The binder covered a largely helical patch, with its flanking loops, on a stress-response A/B barrel domain-containing protein from Actinomycetes. This surface had a mostly nonpolar middle and charged residues at its edges.

Target sequence: MSVLHNVLIRWAPETPAAHRDRARGIARGLAQRIVGIEWLVEGPSVSPEGLEDGFDYALSMSFTDEAARDNYLPHPAHQELVALFADGAIEKVVVYDLVA

Starting minibinder, 94 residues: HLSEEEKEEFFEEFLEEMEEILEEIFEEVYEEKGPNVSEEEKEALLKRAKRIVRFILKQHKRLIKRIADDPEAQENYREASKEFMRMMAEELLQ

Predicted structure:
Amino acid sequence: MSVLHNVLIRWAPETPAAHRDRARGIARGLAQRIVGIEWLVEGPSVSPEGLEDGFDYALSMSFTDEAARDNYLPHPAHQELVALFADGAIEKVVVYDLVA
Amino acid sequence: HLSEEEKEEFFEEFLEEMEEILEEIFEEVYEEKGPNVSEEEKEALLKRAKRIVRFILKQHKRLIKRIADDPEAQENYREASKEFMRMMAEELLQ
Repeated sequence: MSVLHNVLIRWAPETPAAHRDRARGIARGLAQRIVGIEWLVEGPSVSPEGLEDGFDYALSMSFTDEAARDNYLPHPAHQELVALFADGAIEKVVVYDLVA
Repeated sequence: HLSEEEKEEFFEEFLEEMEEILEEIFEEVYEEKGPNVSEEEKEALLKRAKRIVRFILKQHKRLIKRIADDPEAQENYREASKEFMRMMAEELLQ
């Protein structure tokens, strides 16, 4: 059973565009570096409803199974990305995983 | 069969262990590159690196507590994290 891993980020207002771009670059490369990711999409909201609650970046991916998702969490490529969210760079993160 | 309290204690011990490992890696990389930064700059960079590692481990607290009785899973996490720590140290101390 595939696991869908959805991450919503609200950047802190003072976080520079270059910092955000670096995080996006790492995110886009995760599928090539980490075994078990079936697909990955990332980017800003394109919703016409305007119900983002200030979240301005999403990262969504599908894992082949729960073990693949569990192995992803400590993976060095993923830790590199999480490190860019440290030190107040983000106001909030929401993570929602579901079976698909 | 660990209690919630025992899992919490494991998490705190694991976090301390990982900070100690980070200190060792930072020193190794510092010695390998030669003294291009002052001892004061190295200590400041190490302090920042500790904040980053602590942040990552806290994001993974539920996973770390879940593997409190699984030595193989703990070692896998430790080795993956050490790989990241070396990458970070090399970037910070360049």

Binder helix 2 lay along the target from D70 to D87, while helix 3 covered target P74 and P76 and reached R22. Each mutant was made from the running best, which was replaced only when a mutant improved on it. All structures and outcomes were computed, and none was measured in an experiment.

Adding Y to L at position 77, F to V at position 84 and M to N at position 87 was predicted to make binding far weaker. In helix 3, Y77 had rested on target P74 and F84 had covered target P76, Q79, E80 and A83, whereas M87 only grazed the surface. The mutant could not be placed reliably. Loss of aromatic packing was a plausible cause, although no mutation was isolated.

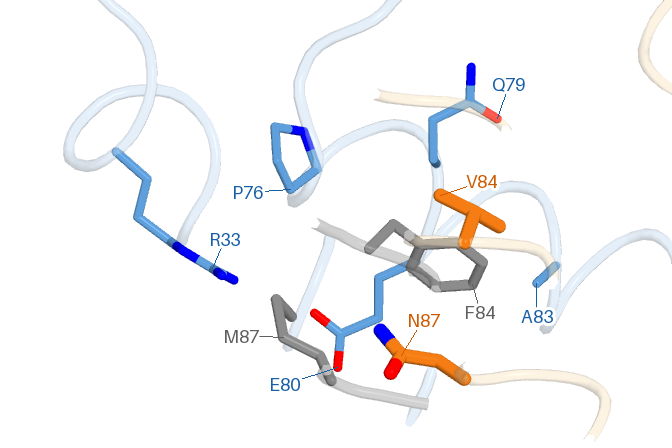
F to V at position 84 and M to N at position 87 near target P76, Q79, E80 and A83, with old side chains gray, new ones orange and target residues blue. Each close-up shows one of several predicted models, with close polar atoms joined by dashes; a bond that most other predictions lack is treated as absent in the text.

Together, H to Q at position 60 and A to Q at position 80 strengthened the predicted interaction, and both were carried forward. In helix 2, Q60 retained the histidine's packing on target L73 and its hydrogen bond to that residue's backbone. In helix 3, the longer Q80 reached target P76 as well as P74, and binder S81 gained a hydrogen bond to target Q79. A closer fit of helix 3 may have explained the pair's benefit.

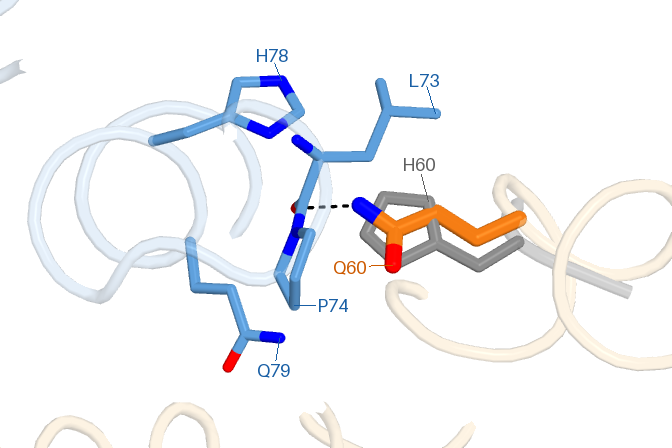
H to Q at position 60, with target L73, P74, H78 and Q79.

With M to I at position 87 and E to D at position 91, the binder was predicted to perform like the running best, and neither was kept. Position 87 stayed at the fringe, near target E80. Further along helix 3, the shorter D91 gave up the salt bridge to target R22, suggesting that this pairing contributed little.

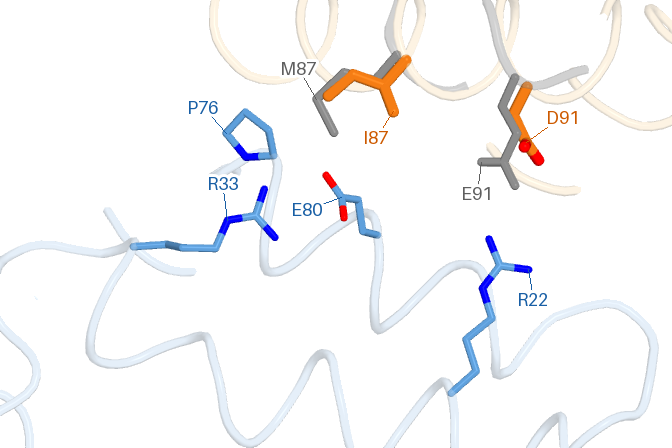
M to I at position 87 and E to D at position 91, with target R22, R33, P76 and E80.

K to E at position 47 was expected to be neutral for binding and was not retained. Neither side chain at this helix 2 position made a consistent contact with the target, which probably explained why a charge reversal was tolerated.

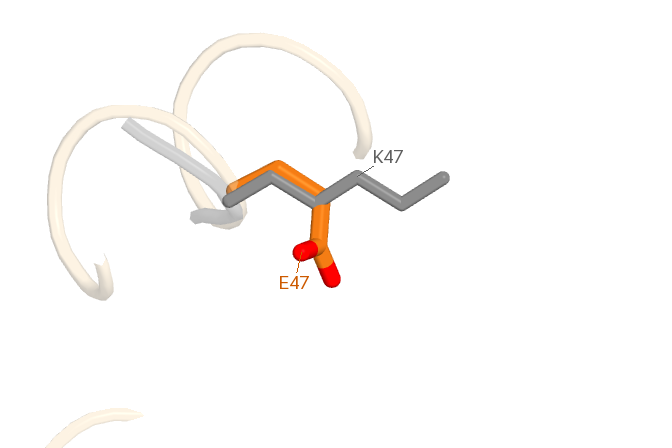
K to E at position 47, with no target residue near enough to draw.

Computationally, the binder carrying F to N at position 55, E to K at position 83 and F to N at position 84 bound far less favorably than the running best. F55 in helix 2 had lain against target V82, F85 and A86, while E83 and F84 in helix 3 had shared target P76. No dependable binding arrangement emerged. Small, polar asparagines were probably poor substitutes for rings on nonpolar surface, though the charge reversal may also have contributed.

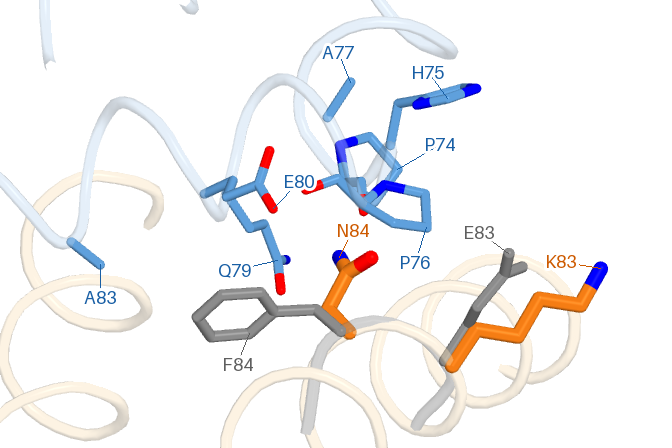
F to N at position 84 and E to K at position 83, overlaid on the earlier design's pose, with target P76, Q79, E80 and A83.

Introducing S to K at position 81, E to L at position 83 and E to N at position 91 was predicted to weaken binding greatly. The original helix 3 residues had, respectively, hydrogen bonded to target Q79, touched P76 and formed a salt bridge with R22. The mutant's placement was uncertain. Because the R22 bridge had been lost earlier at little cost, suspicion fell more on the other mutations, perhaps on a long lysine crowding the serine's site.

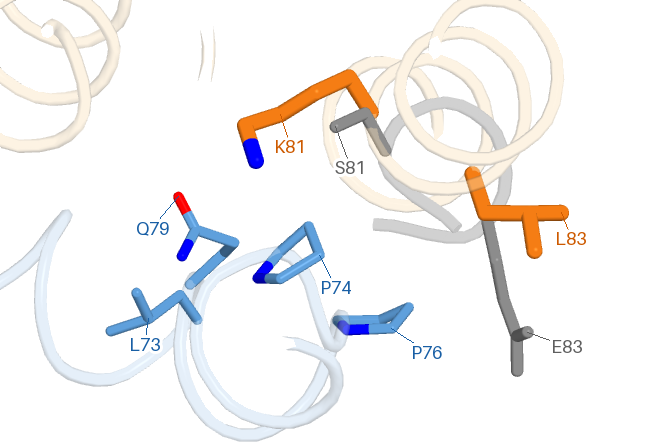
S to K at position 81 and E to L at position 83, with target L73, P74, P76 and Q79.

The combination of R to F at position 51 and S to N at position 81 weakened the modelled interaction. In helix 2, R51 had formed a salt bridge with target D87, and F51 merely leaned on that acidic residue. N81 in helix 3 preserved the hydrogen bond to target Q79. The missing charge pair was therefore the likelier cause, although the mutations were not tested separately.

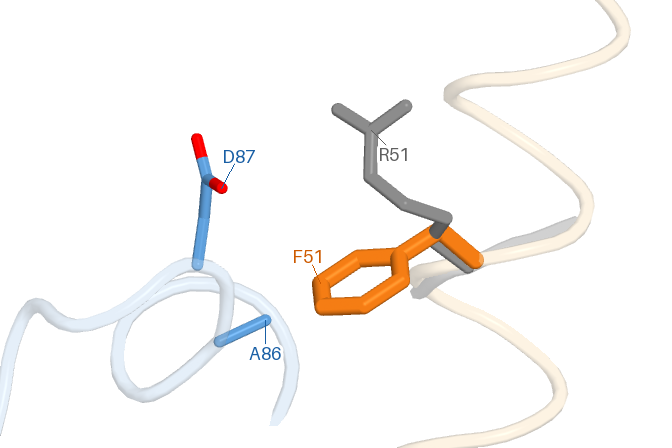
R to F at position 51, with target A86 and D87.

With N to D at position 36, R to K at position 66 and E to I at position 83, the binder was predicted to outperform the running best, and all three were carried forward. Loop position 36 had no stable target contact before or after. In helix 2, K66 kept the arginine's salt bridges to target E66 and D70 and remained near the like-charged R69. In helix 3, I83 still touched target P76. A nonpolar side chain may have suited the proline ring better, but the unchanged contacts left the gain unexplained.

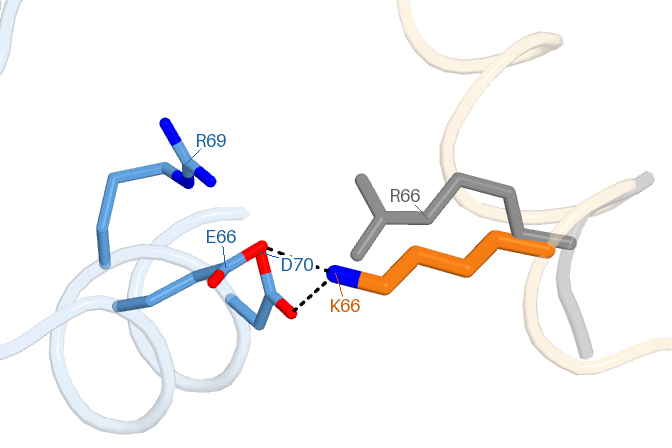
R to K at position 66, with target E66, R69 and D70.

Relative to the running best, I to L at position 52 was predicted to be detrimental to binding. I52 in helix 2 had sat against target A83, whereas L52 only brushed A83, A86 and D87. Binder R48 also lost a salt bridge to target D87. Since leucine and isoleucine are the same size, the fit appeared to depend on where the side chain branched.

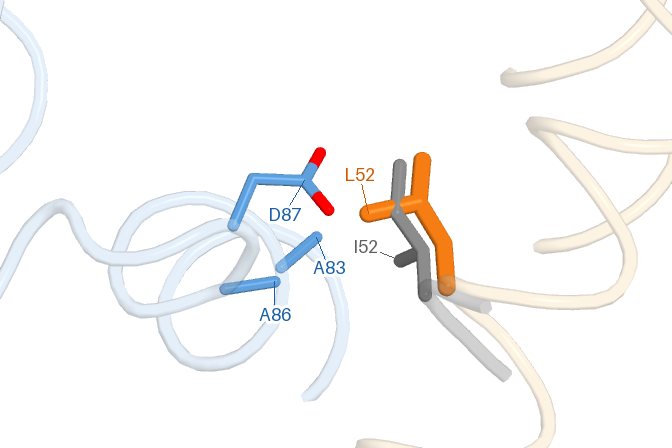
I to L at position 52, with target A83, A86 and D87.

Computationally, the mutant with F to L at position 55, L to I at position 63 and K to Y at position 66 bound much less favorably than the running best. Along helix 2, F55 had covered target V82, F85 and A86, L63 had met target D70 and L73, and K66 had paired with target E66 and D70. The new complex was too uncertain to read. Less packing at one end of the interface and a lost charge at the other could both have mattered.

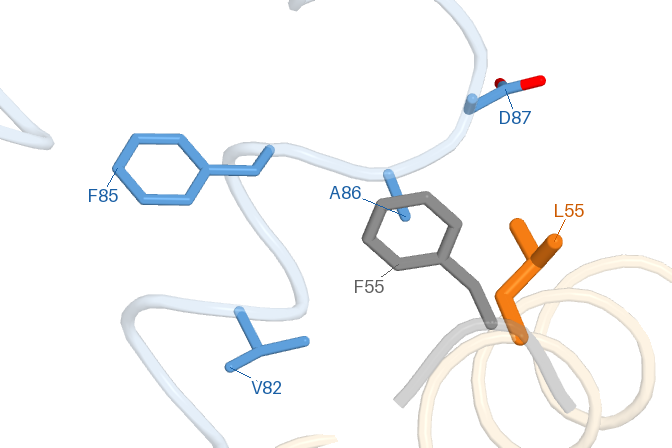
F to L at position 55, with target V82, F85, A86 and D87.

Adding Q to F at position 80 was expected to make binding weaker. The ring kept the glutamine's contacts from helix 3 to target P74 and P76 and also reached H75, so lost contacts did not explain the result. A flexible, polar side chain may have fitted this stretch of the target better than a bulky ring.

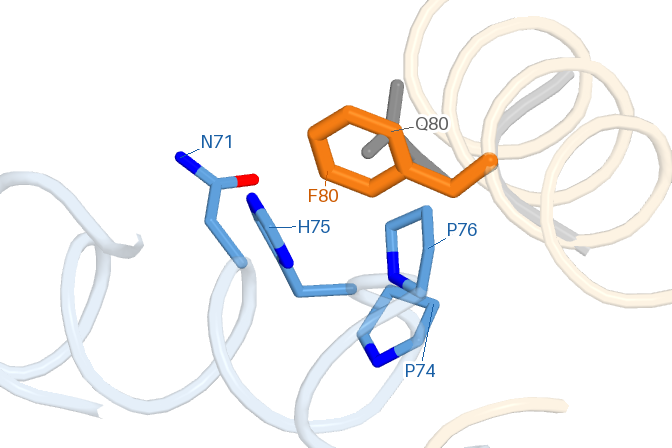
Q to F at position 80, with target N71, P74, H75 and P76.

Jointly, I to G at position 56, K to Y at position 66 and F to Q at position 84 sharply weakened the predicted interaction. I56 in helix 2 and F84 in helix 3 had converged on target Q79 and A83, and K66 had faced target E66 and D70. The mutant found no well-defined position on the target. It had shed both nonpolar bulk and a complementary charge, and glycine may also have destabilized helix 2.

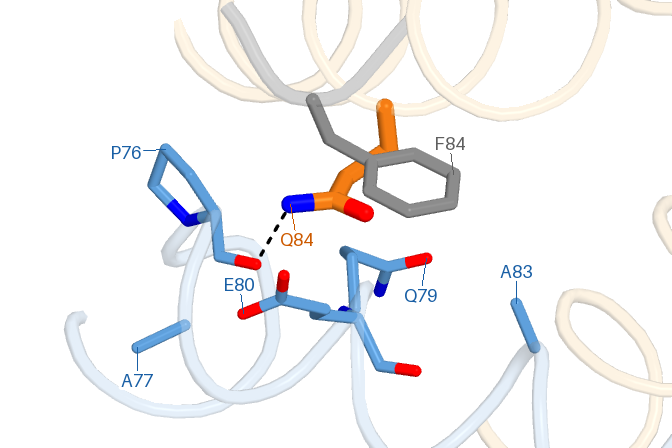
F to Q at position 84, with target P76, Q79, E80 and A83.

With R to H at position 48, the modelled binder performed like the running best, so the arginine stayed. R48 in helix 2 had formed a salt bridge with target D87, which H48 scarcely reached. The bridge seemed dispensable, possibly because binder R51 engaged the same aspartate.

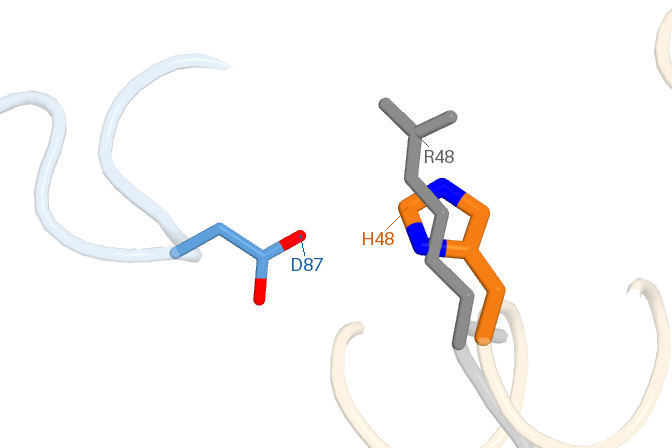
R to H at position 48, with target D87.

L to Y at position 63 was predicted to be beneficial for binding and was carried forward. Like the leucine, Y63 in helix 2 lay against target D70 and L73, and its broader ring probably covered them more fully. The gain came despite loss of the salt bridge between binder R48 and target D87, again suggesting a minor role for that pair.

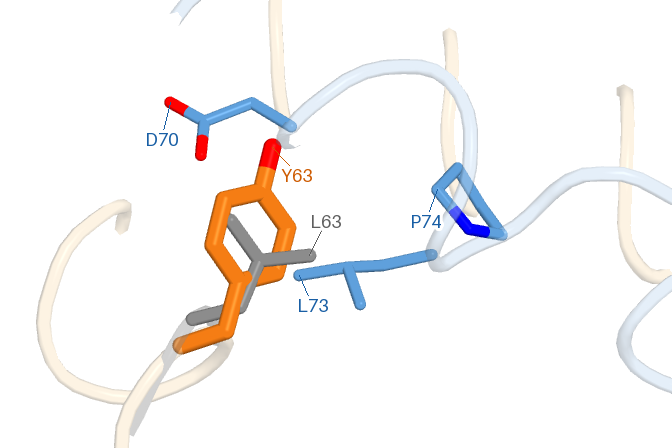
L to Y at position 63, with target D70, L73 and P74.

Computationally, the binder carrying F to I at position 55, Y to A at position 63 and E to D at position 91 bound far less well than the running best. I55 kept target A86 but lost V82 and F85, A63 hardly reached target L73, and D91 no longer held target R22. The salt bridge to target D87 passed from binder R51 to R48. As D91 had been tolerated earlier, reduced packing along helix 2 was the more probable cause.

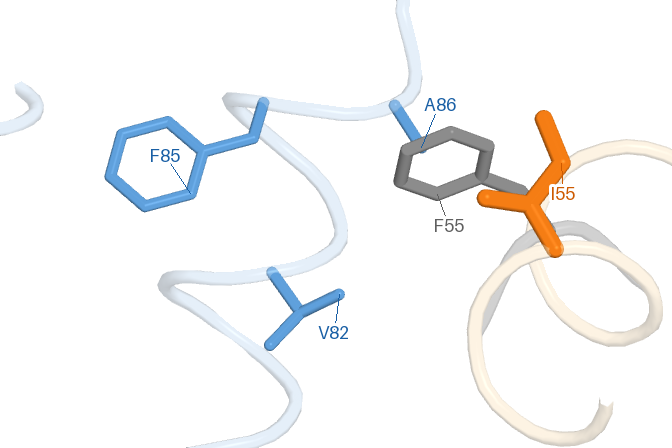
F to I at position 55, with target V82, F85 and A86.

The pairing of I to H at position 52 with F to R at position 84 greatly weakened the modelled interaction. H52 exchanged packing on target A83 for a hydrogen bond to D87, while R84 kept target P76, Q79 and E80 but not A83. Binder I56 also lost target A83, and binder E91 lost its bridge to target R22. The new polar contact apparently could not compensate for the loss of nonpolar packing around that alanine.

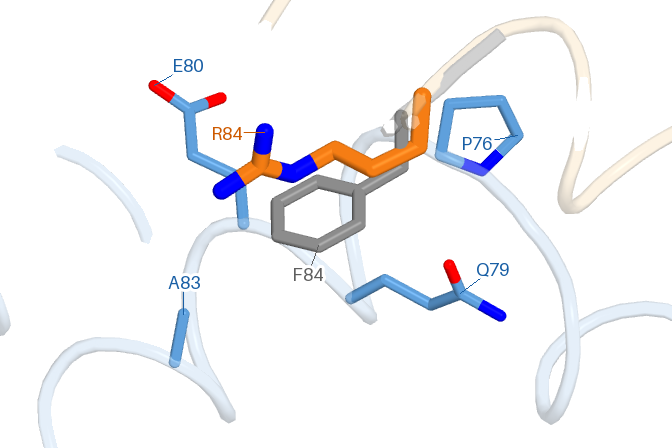
F to R at position 84, with target P76, Q79, E80 and A83.

The best design overall combined N to D at position 36, H to Q at position 60, L to Y at position 63, R to K at position 66, A to Q at position 80 and E to I at position 83. It was predicted to bind far better than the starting design, and its interface was modelled with confidence.

Final sequence: HLSEEEKEEFFEEFLEEMEEILEEIFEEVYEEKGPDVSEEEKEALLKRAKRIVRFILKQQKRYIKKIADDPEAQENYREQSKIFMRMMAEELLQ

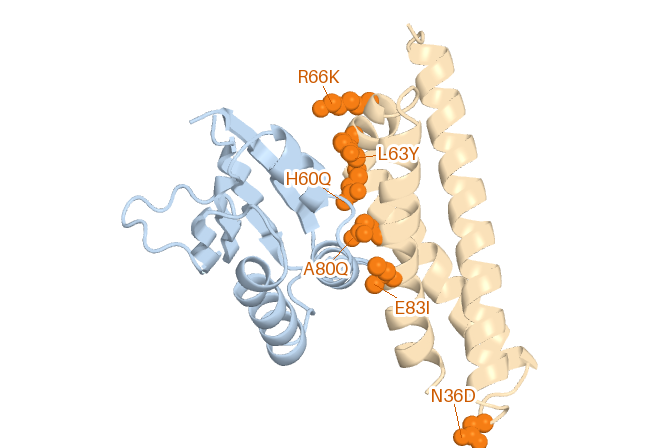
The whole final complex, with the target pale blue, the binder pale orange and side chains that differ from the start as orange spheres.

The predictions favored a nonpolar center built from binder I52, F55, I56 and F84, with the isoleucines and F84 enclosing target A83 and F55 covering target V82, F85 and A86. Near target L73 they favored tyrosine at position 63, alongside a hydrogen bond from Q60 to the target backbone. Binder Y77, Q80 and I83 covered the region of target P74 and P76, and the small, polar S81 bonded to target Q79. At the edges, the favored designs held positive charges at position 51, facing target D87, and position 66, facing target E66 and D70, while the salt bridges from binder R48 and E91 appeared optional. The predictions argued against leucine at position 52 and phenylalanine at position 80, each tested alone. On the evidence of combined mutations only, they also argued against smaller or polar residues in the nonpolar center and against removing the charge at position 51 or 66.